Mutational analysis of a minibinder against a YHS domain-containing protein

Target, a YHS domain-containing protein: MLDSGRSVSQARPFRAAILALALALGPAAAGAAQDYGLTTQRVVVDPLSGIALFGYDPVAYFVDGKPVPGSPDHEWRWSGATWRFASAANKAEFQRAPESFAPAYGGYDADAVLRRSPVAADPSVFAVRDERLFLFRSPEARDAFFATGGPAAADQIWPGLLAELSP

Starting minibinder, 82 residues: MARIEYVYKVRSGNVLRLGVRDVETGERYFLAVEPPEEPEEVVADVETEEGPKRFRVFLRRSKKPPDPKRGPNFDVEKVELL

Backbone model:
Amino acid sequence: MLDSGRSVSQARPFRAAILALALALGPAAAGAAQDYGLTTQRVVVDPLSGIALFGYDPVAYFVDGKPVPGSPDHEWRWSGATWRFASAANKAEFQRAPESFAPAYGGYDADAVLRRSPVAADPSVFAVRDERLFLFRSPEARDAFFATGGPAAADQIWPGLLAELSP
Amino acid sequence: MARIEYVYKVRSGNVLRLGVRDVETGERYFLAVEPPEEPEEVVADVETEEGPKRFRVFLRRSKKPPDPKRGPNFDVEKVELL
């Protein structure tokens, strides 16, 4: 049984107060950034394959609390990158909320963002904090980032850095 | 001991998405609810191979600052299978 979460296509909220959950099940940004990745560069990719997050499943960090490789059998293009998932269920969940599961700062080492340095991360060095996925090149970088209140500072820096990476 | 383990929460627009696990069966579910204006119970339905399942999600207002675009934040107190 390889599909974690055996749950079906999706959990549809059924609220007594507002049943008419609008059919906004389509991914909000699914087609928005369909330009070749050179113009948006919102996500670090392997330049040859276009694969994000080193092929690891972004949802699994939340669901399983560990890095899990994705499969070429479960792929989806989003934000100029190809994303892989360990299961159809994880793929479907990402499609419903891609910005919520995608790693912060495009998947760069979050601590290096504080120095405006786009440094590749190690997909095995991560933290899920405050409903966000962060990646780092090393455990030392991870520890330093949170010891200094790094998310607030990196959030202020990232938009400018992203603009430089995507002229 | 609670049968349903709350695993994670993320926000997507005005929808709160939850990951939960049934500790007795090992089954995992992705729930989606639209947070109410006041802290309360909300119901999430999930279609499964074995038919629909219904969960009750207990929300509590978060101490974190409200999101200016969507209003108050909520924390998940617990989740029950109905």

The target site combines a hydrophobic helical patch (F62, V63, F101) with acidic residues in helices (D64, E93) and a loop (D130, E131). The binder's first strand covers the patch with V7, Y8 and V10, while binder K9, R17, R28 and K64 form salt bridges to target E131, E93, D64 and D130, respectively. All structures and binding changes are computational predictions, unconfirmed by measurement. Each trial mutates the incumbent, the best binder so far.

In trial 1, E49P and K78D are predicted to be neutral. Neither the loop position 49 nor the strand position 78 holds a target contact before or after, although the binder adopts a different pose. The starting design remains the incumbent.

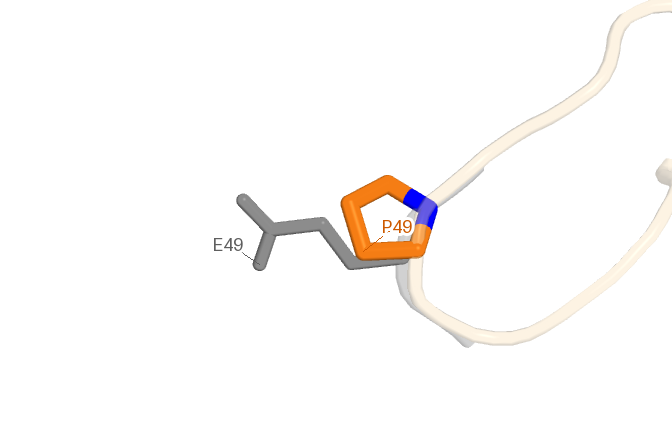
E49P, with the old binder laid onto the new pose; old side chains are gray, new ones orange and target residues blue, though none is close enough to draw here. Here and below, any dashes link polar atoms that lie close in one sampled model; the text follows the consensus of the predictions, so the two can differ.

Trial 2 combines K9H and A32Q, and predicted affinity is essentially unchanged. Histidine still rests against target E131 but lacks the lysine's salt bridge, suggesting that this charge pair is dispensable here. Binder position 32 makes no lasting contact, and neither mutation is kept.

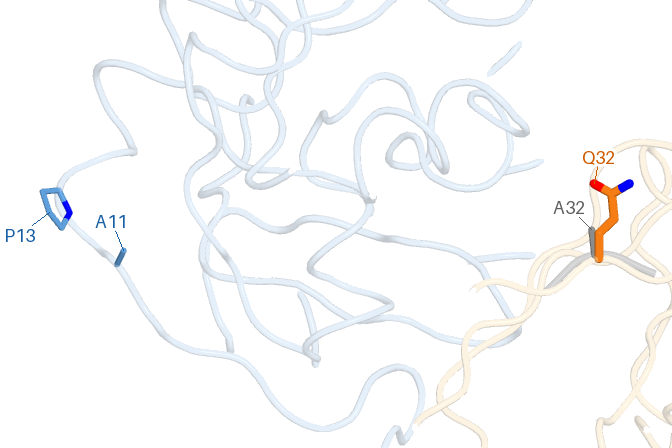
A32Q, with target A11 and P13.

Y8I and R28N, in trial 3, are predicted to be strongly deleterious. In the incumbent, Y8 lies against target F62, V63 and F101 and hydrogen-bonds to E93, while binder R28 meets target V63 and D64. The variant cannot be placed reliably. Isoleucine lacks both the ring and the hydroxyl of tyrosine, a plausible cause, but the two mutations cannot be separated.

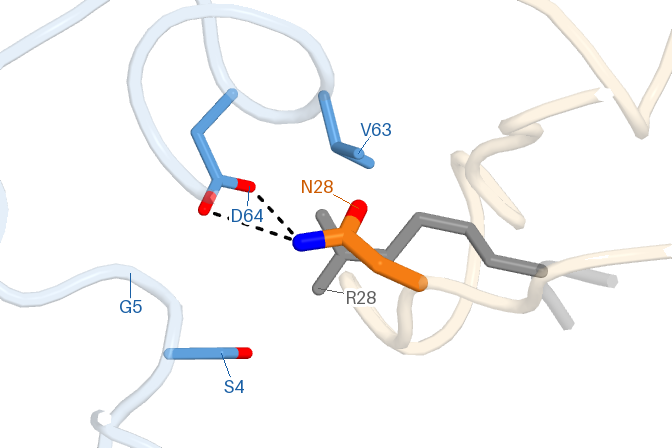
R28N, with target S4, G5, V63 and D64.

Trial 4 introduces I4M, P35N and K78D, which are predicted to weaken binding. None of these positions engages the target consistently in either design, so the contacts do not explain the loss.

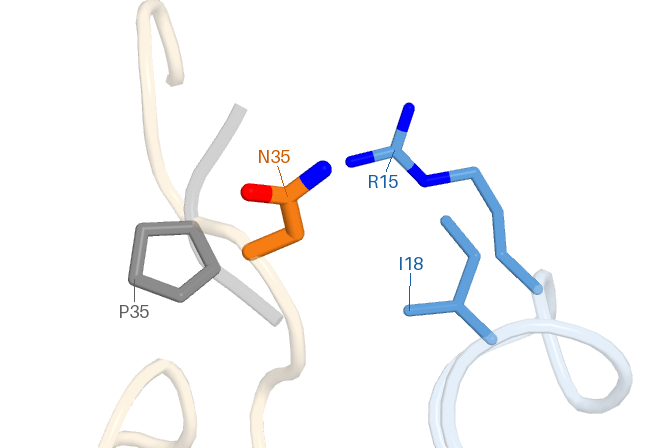
P35N, with target R15 and I18.

With E27D, F30I and T48W in trial 5, predicted affinity decreases sharply. Of the replaced residues, only F30, on the third strand, is at the interface, against target V59, V63, A89 and E93. No dependable pose emerges, and altered packing there cannot be distinguished from effects on the binder's fold.

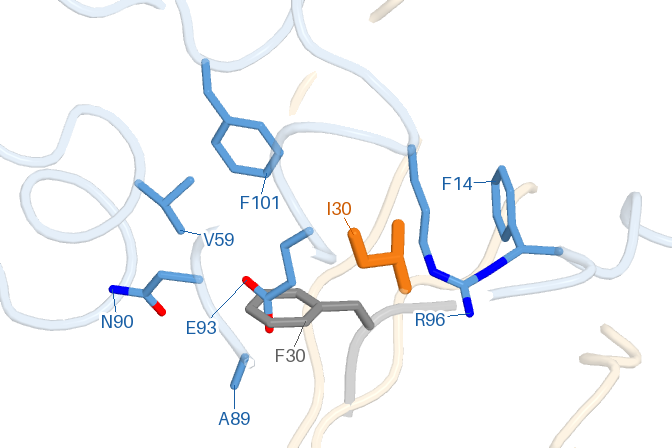
F30I, with target V59, A89, E93 and F101.

In trial 6, V10A, F30Y and V43Q are predicted to destabilize the complex severely. Binder V10 normally fits against target F62, S100 and F101, and alanine would cover less of that surface. F30Y adds a hydroxyl at the interface, whereas binder V43 has no regular contact. The variant's pose is uncertain, leaving the cause open.

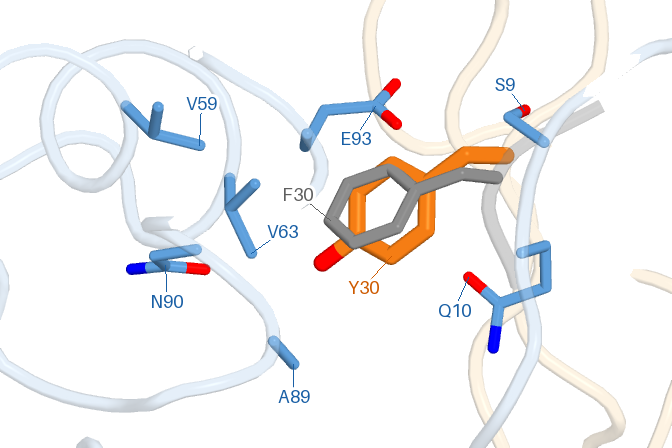
F30Y, with target V59, V63, A89 and E93.

Trial 7 tests V10S, R28D and E49D, and the predicted loss of affinity is large. Serine puts a small polar group where valine met the hydrophobic patch, and aspartate reverses the charge that paired with target D64. Either could explain the absence of a reliable pose. The starting design is still the incumbent.

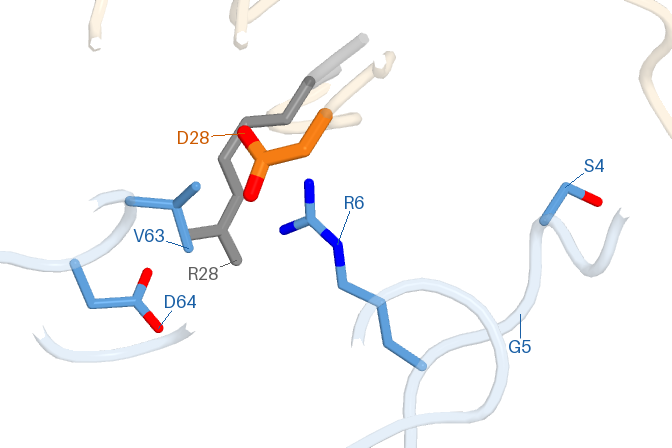
R28D, with target R6, V63 and D64.

Y6K, F30P and P35N, in trial 8, are predicted to strengthen binding. Of the phenylalanine's target partners, proline retains only E93, and binder positions 6 and 35 stay without persistent contacts. As the pose shifts, binder R28 exchanges its salt bridge to target D64 for a hydrogen bond to N90. Binder R17 loses its bridge to target E93 but also moves away from the like-charged R96. A ring at position 30 thus appears unnecessary, although no single mutation can be credited. All three are carried forward.

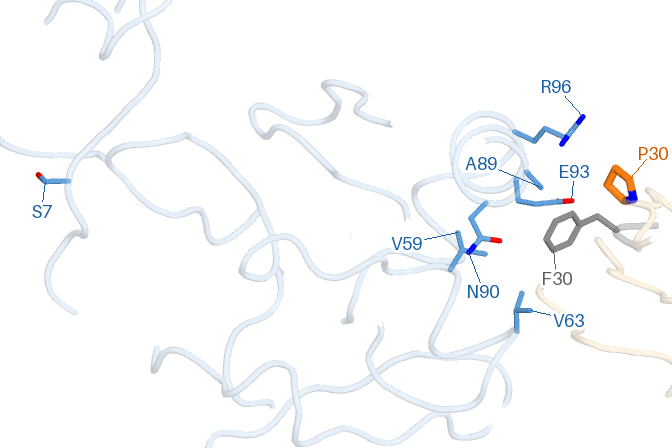
F30P, with target V59, V63, A89, N90 and E93.

In trial 9, K9M and R21M decrease predicted affinity. Methionine at position 9 touches target E131 without pairing with its charge, and position 21 loses a glancing contact with target V63. Binder K64 gains a bridge to target E131. Since histidine was tolerated at position 9, lost polarity there, or the removal of two positive charges near an acidic site, may matter more than the original bridge.

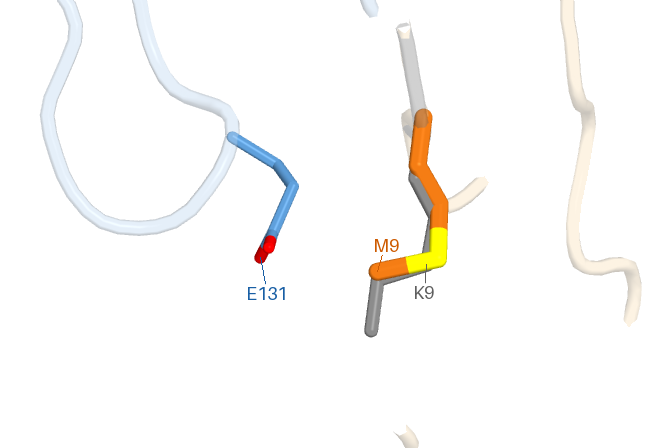
K9M, with target E131.

Trial 10 pairs V7T with R70M and is predicted to weaken binding greatly. In the incumbent, loop residue R70 hydrogen-bonds to the backbone of target D130 and lies against R132 despite their like charges. Methionine keeps neither contact. In the shifted pose, the more polar threonine only grazes target F62 and V63, whereas valine sat against V63. Both losses may contribute.

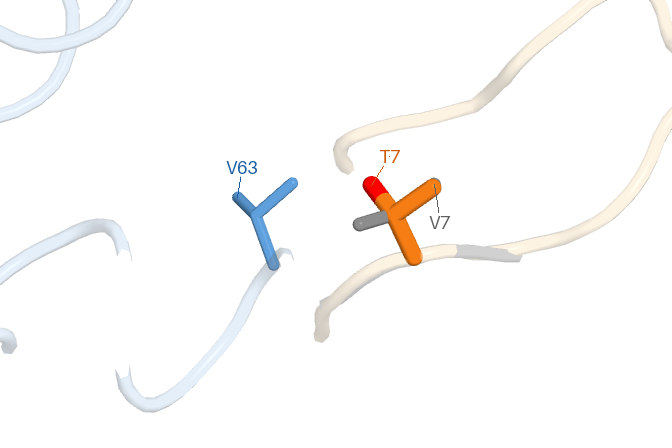
V7T, with target V63 and the old binder laid onto the new pose.

For Y8N and K64A, in trial 11, the prediction is a strongly destabilized complex. The binder docks differently, with asparagine hydrogen-bonding to the backbone of target F62 in place of tyrosine's contacts with V63, E93 and F101. Alanine also removes the salt bridge to target D130, so both the patch and the acidic loop lose partners.

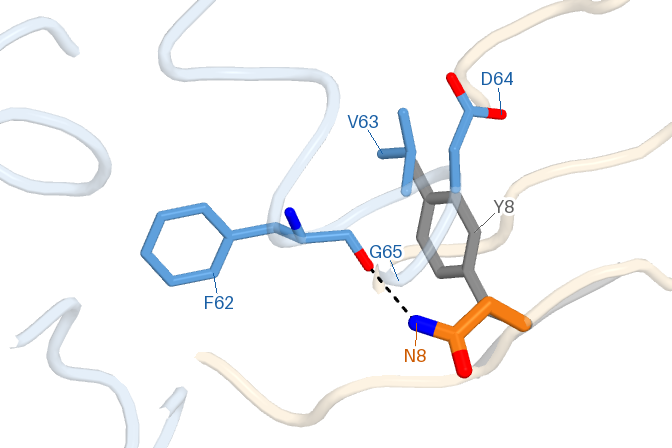
Y8N, with target F62, V63, D64 and G65 and the old binder laid onto the new pose.

With R28V, P36E and E49P in trial 12, predicted affinity increases. Valine offers target V63 a compact nonpolar partner but gives up the hydrogen bond to N90. Binder E36 only brushes target V8, and binder P49 has no stable contact. The pose shifts, restoring the bridge from binder R17 to target E93 along with its proximity to R96. The gain may reflect this repositioning, and the variant becomes the incumbent.

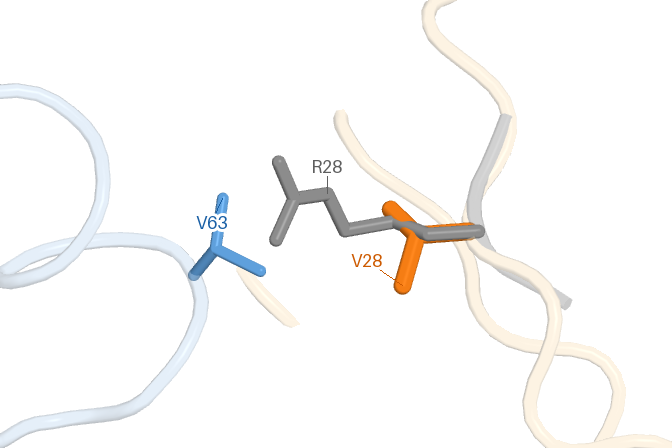
R28V, with target V63 and the old binder laid onto the new pose.

Trial 13 brings Y8L, L31F and R70L, predicted together to be highly deleterious. No trustworthy pose results. Leucine side chains can reproduce neither the hydrogen bond from binder Y8 to target E93 nor that from binder R70 to the target D130 backbone, and binder L31 had no firm contact to lose. As with Y8I, hydrophobicity alone may be insufficient at position 8.

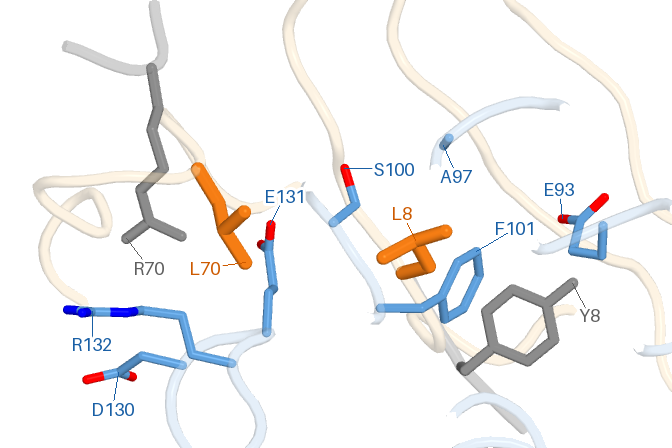
Y8L and R70L laid onto the earlier pose, with target E93, F101, D130 and R132.

D45E and K64Q, in trial 14, are predicted to destabilize the complex. Uncharged glutamine loses the salt bridge to target D130, and in the shifted pose binder position 45 no longer makes a backbone hydrogen bond to target Q10. Together with K64A, this suggests, without isolating it, a role for positive charge at position 64.

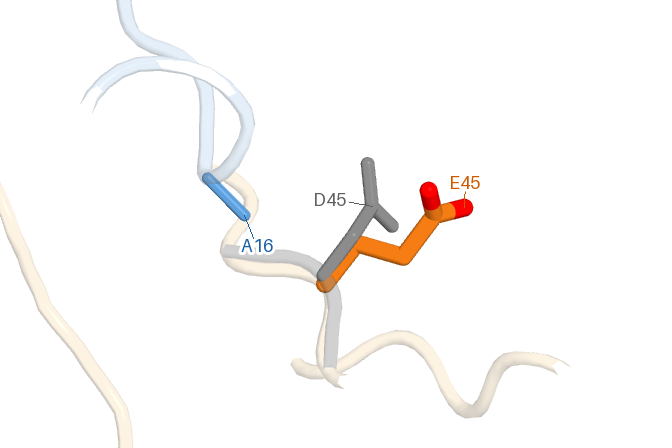
D45E, with target A16 and the old binder laid onto the new pose.

In trial 15, V7E and K9L lower predicted affinity steeply. Glutamate would bring a negative charge to the edge of target F62 and V63, near D64, while leucine cannot pair with target E131. Both explanations are inferences, because the variant has no well-defined pose.

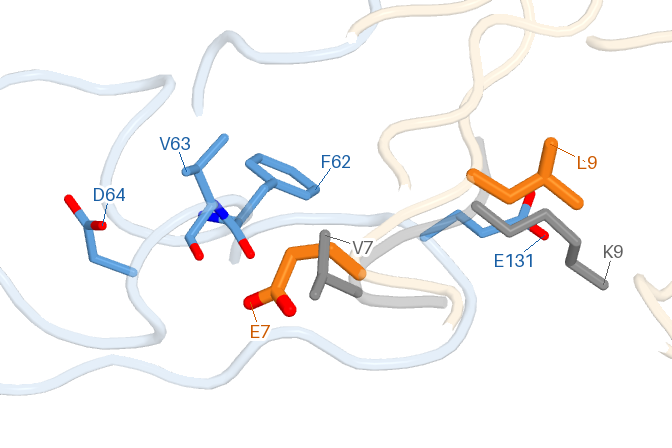
V7E and K9L, with target F62, V63, D64 and E131.

Trial 16 combines N73A and F74P, which are predicted to be beneficial. Binder position 73 skims target E131 before and after, and position 74 holds no contact. Elsewhere in the shifted pose, binder R11 and R70 gain salt bridges to target D130, although R70 also nears the positive target R132. The mutations may reshape their loop in a way that favors these pairings, and both are kept.

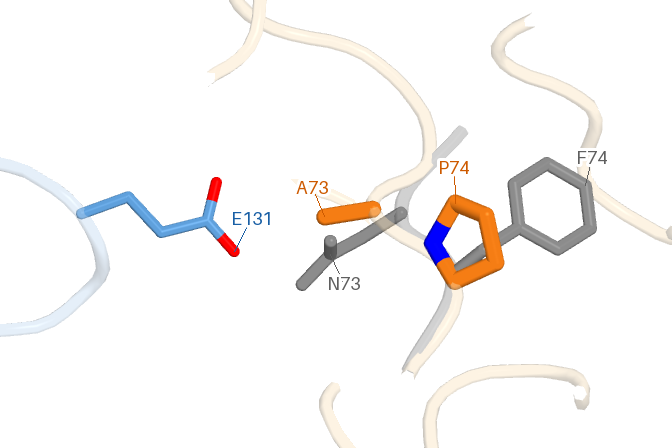
N73A and F74P, with target E131.

The best design overall carries Y6K, R28V, F30P, P35N, P36E, E49P, N73A and F74P. Its interface is modelled with confidence, and its predicted binding is far stronger than that of the start.

Final sequence: MARIEKVYKVRSGNVLRLGVRDVETGEVYPLAVENEEEPEEVVADVETPEGPKRFRVFLRRSKKPPDPKRGPAPDVEKVELL

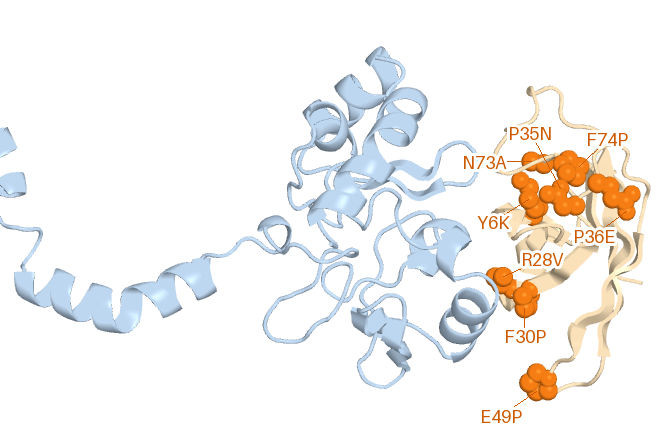
The final complex, with the target pale blue, the binder pale orange and side chains that differ from the start as orange spheres.

The predictions favor a binder strand that covers the hydrophobic patch, with tyrosine at position 8 reaching target F62, V63, F101 and E93, and valine at position 10 against target F62, S100 and F101. Around this core they favor basic side chains: binder K9, R11, K64 and R70 toward target D130 and E131, and binder R17 toward target E93. Binder positions 28 and 30 accept the smaller valine and proline, although other replacements there occur in strongly disfavored variants. Because mutations always came in groups, these preferences are inferred. The predictions argue against removing the ring at position 8, shrinking position 10, making position 7 polar or acidic, placing nonpolar residues at position 9, and neutralizing positions 64 or 70.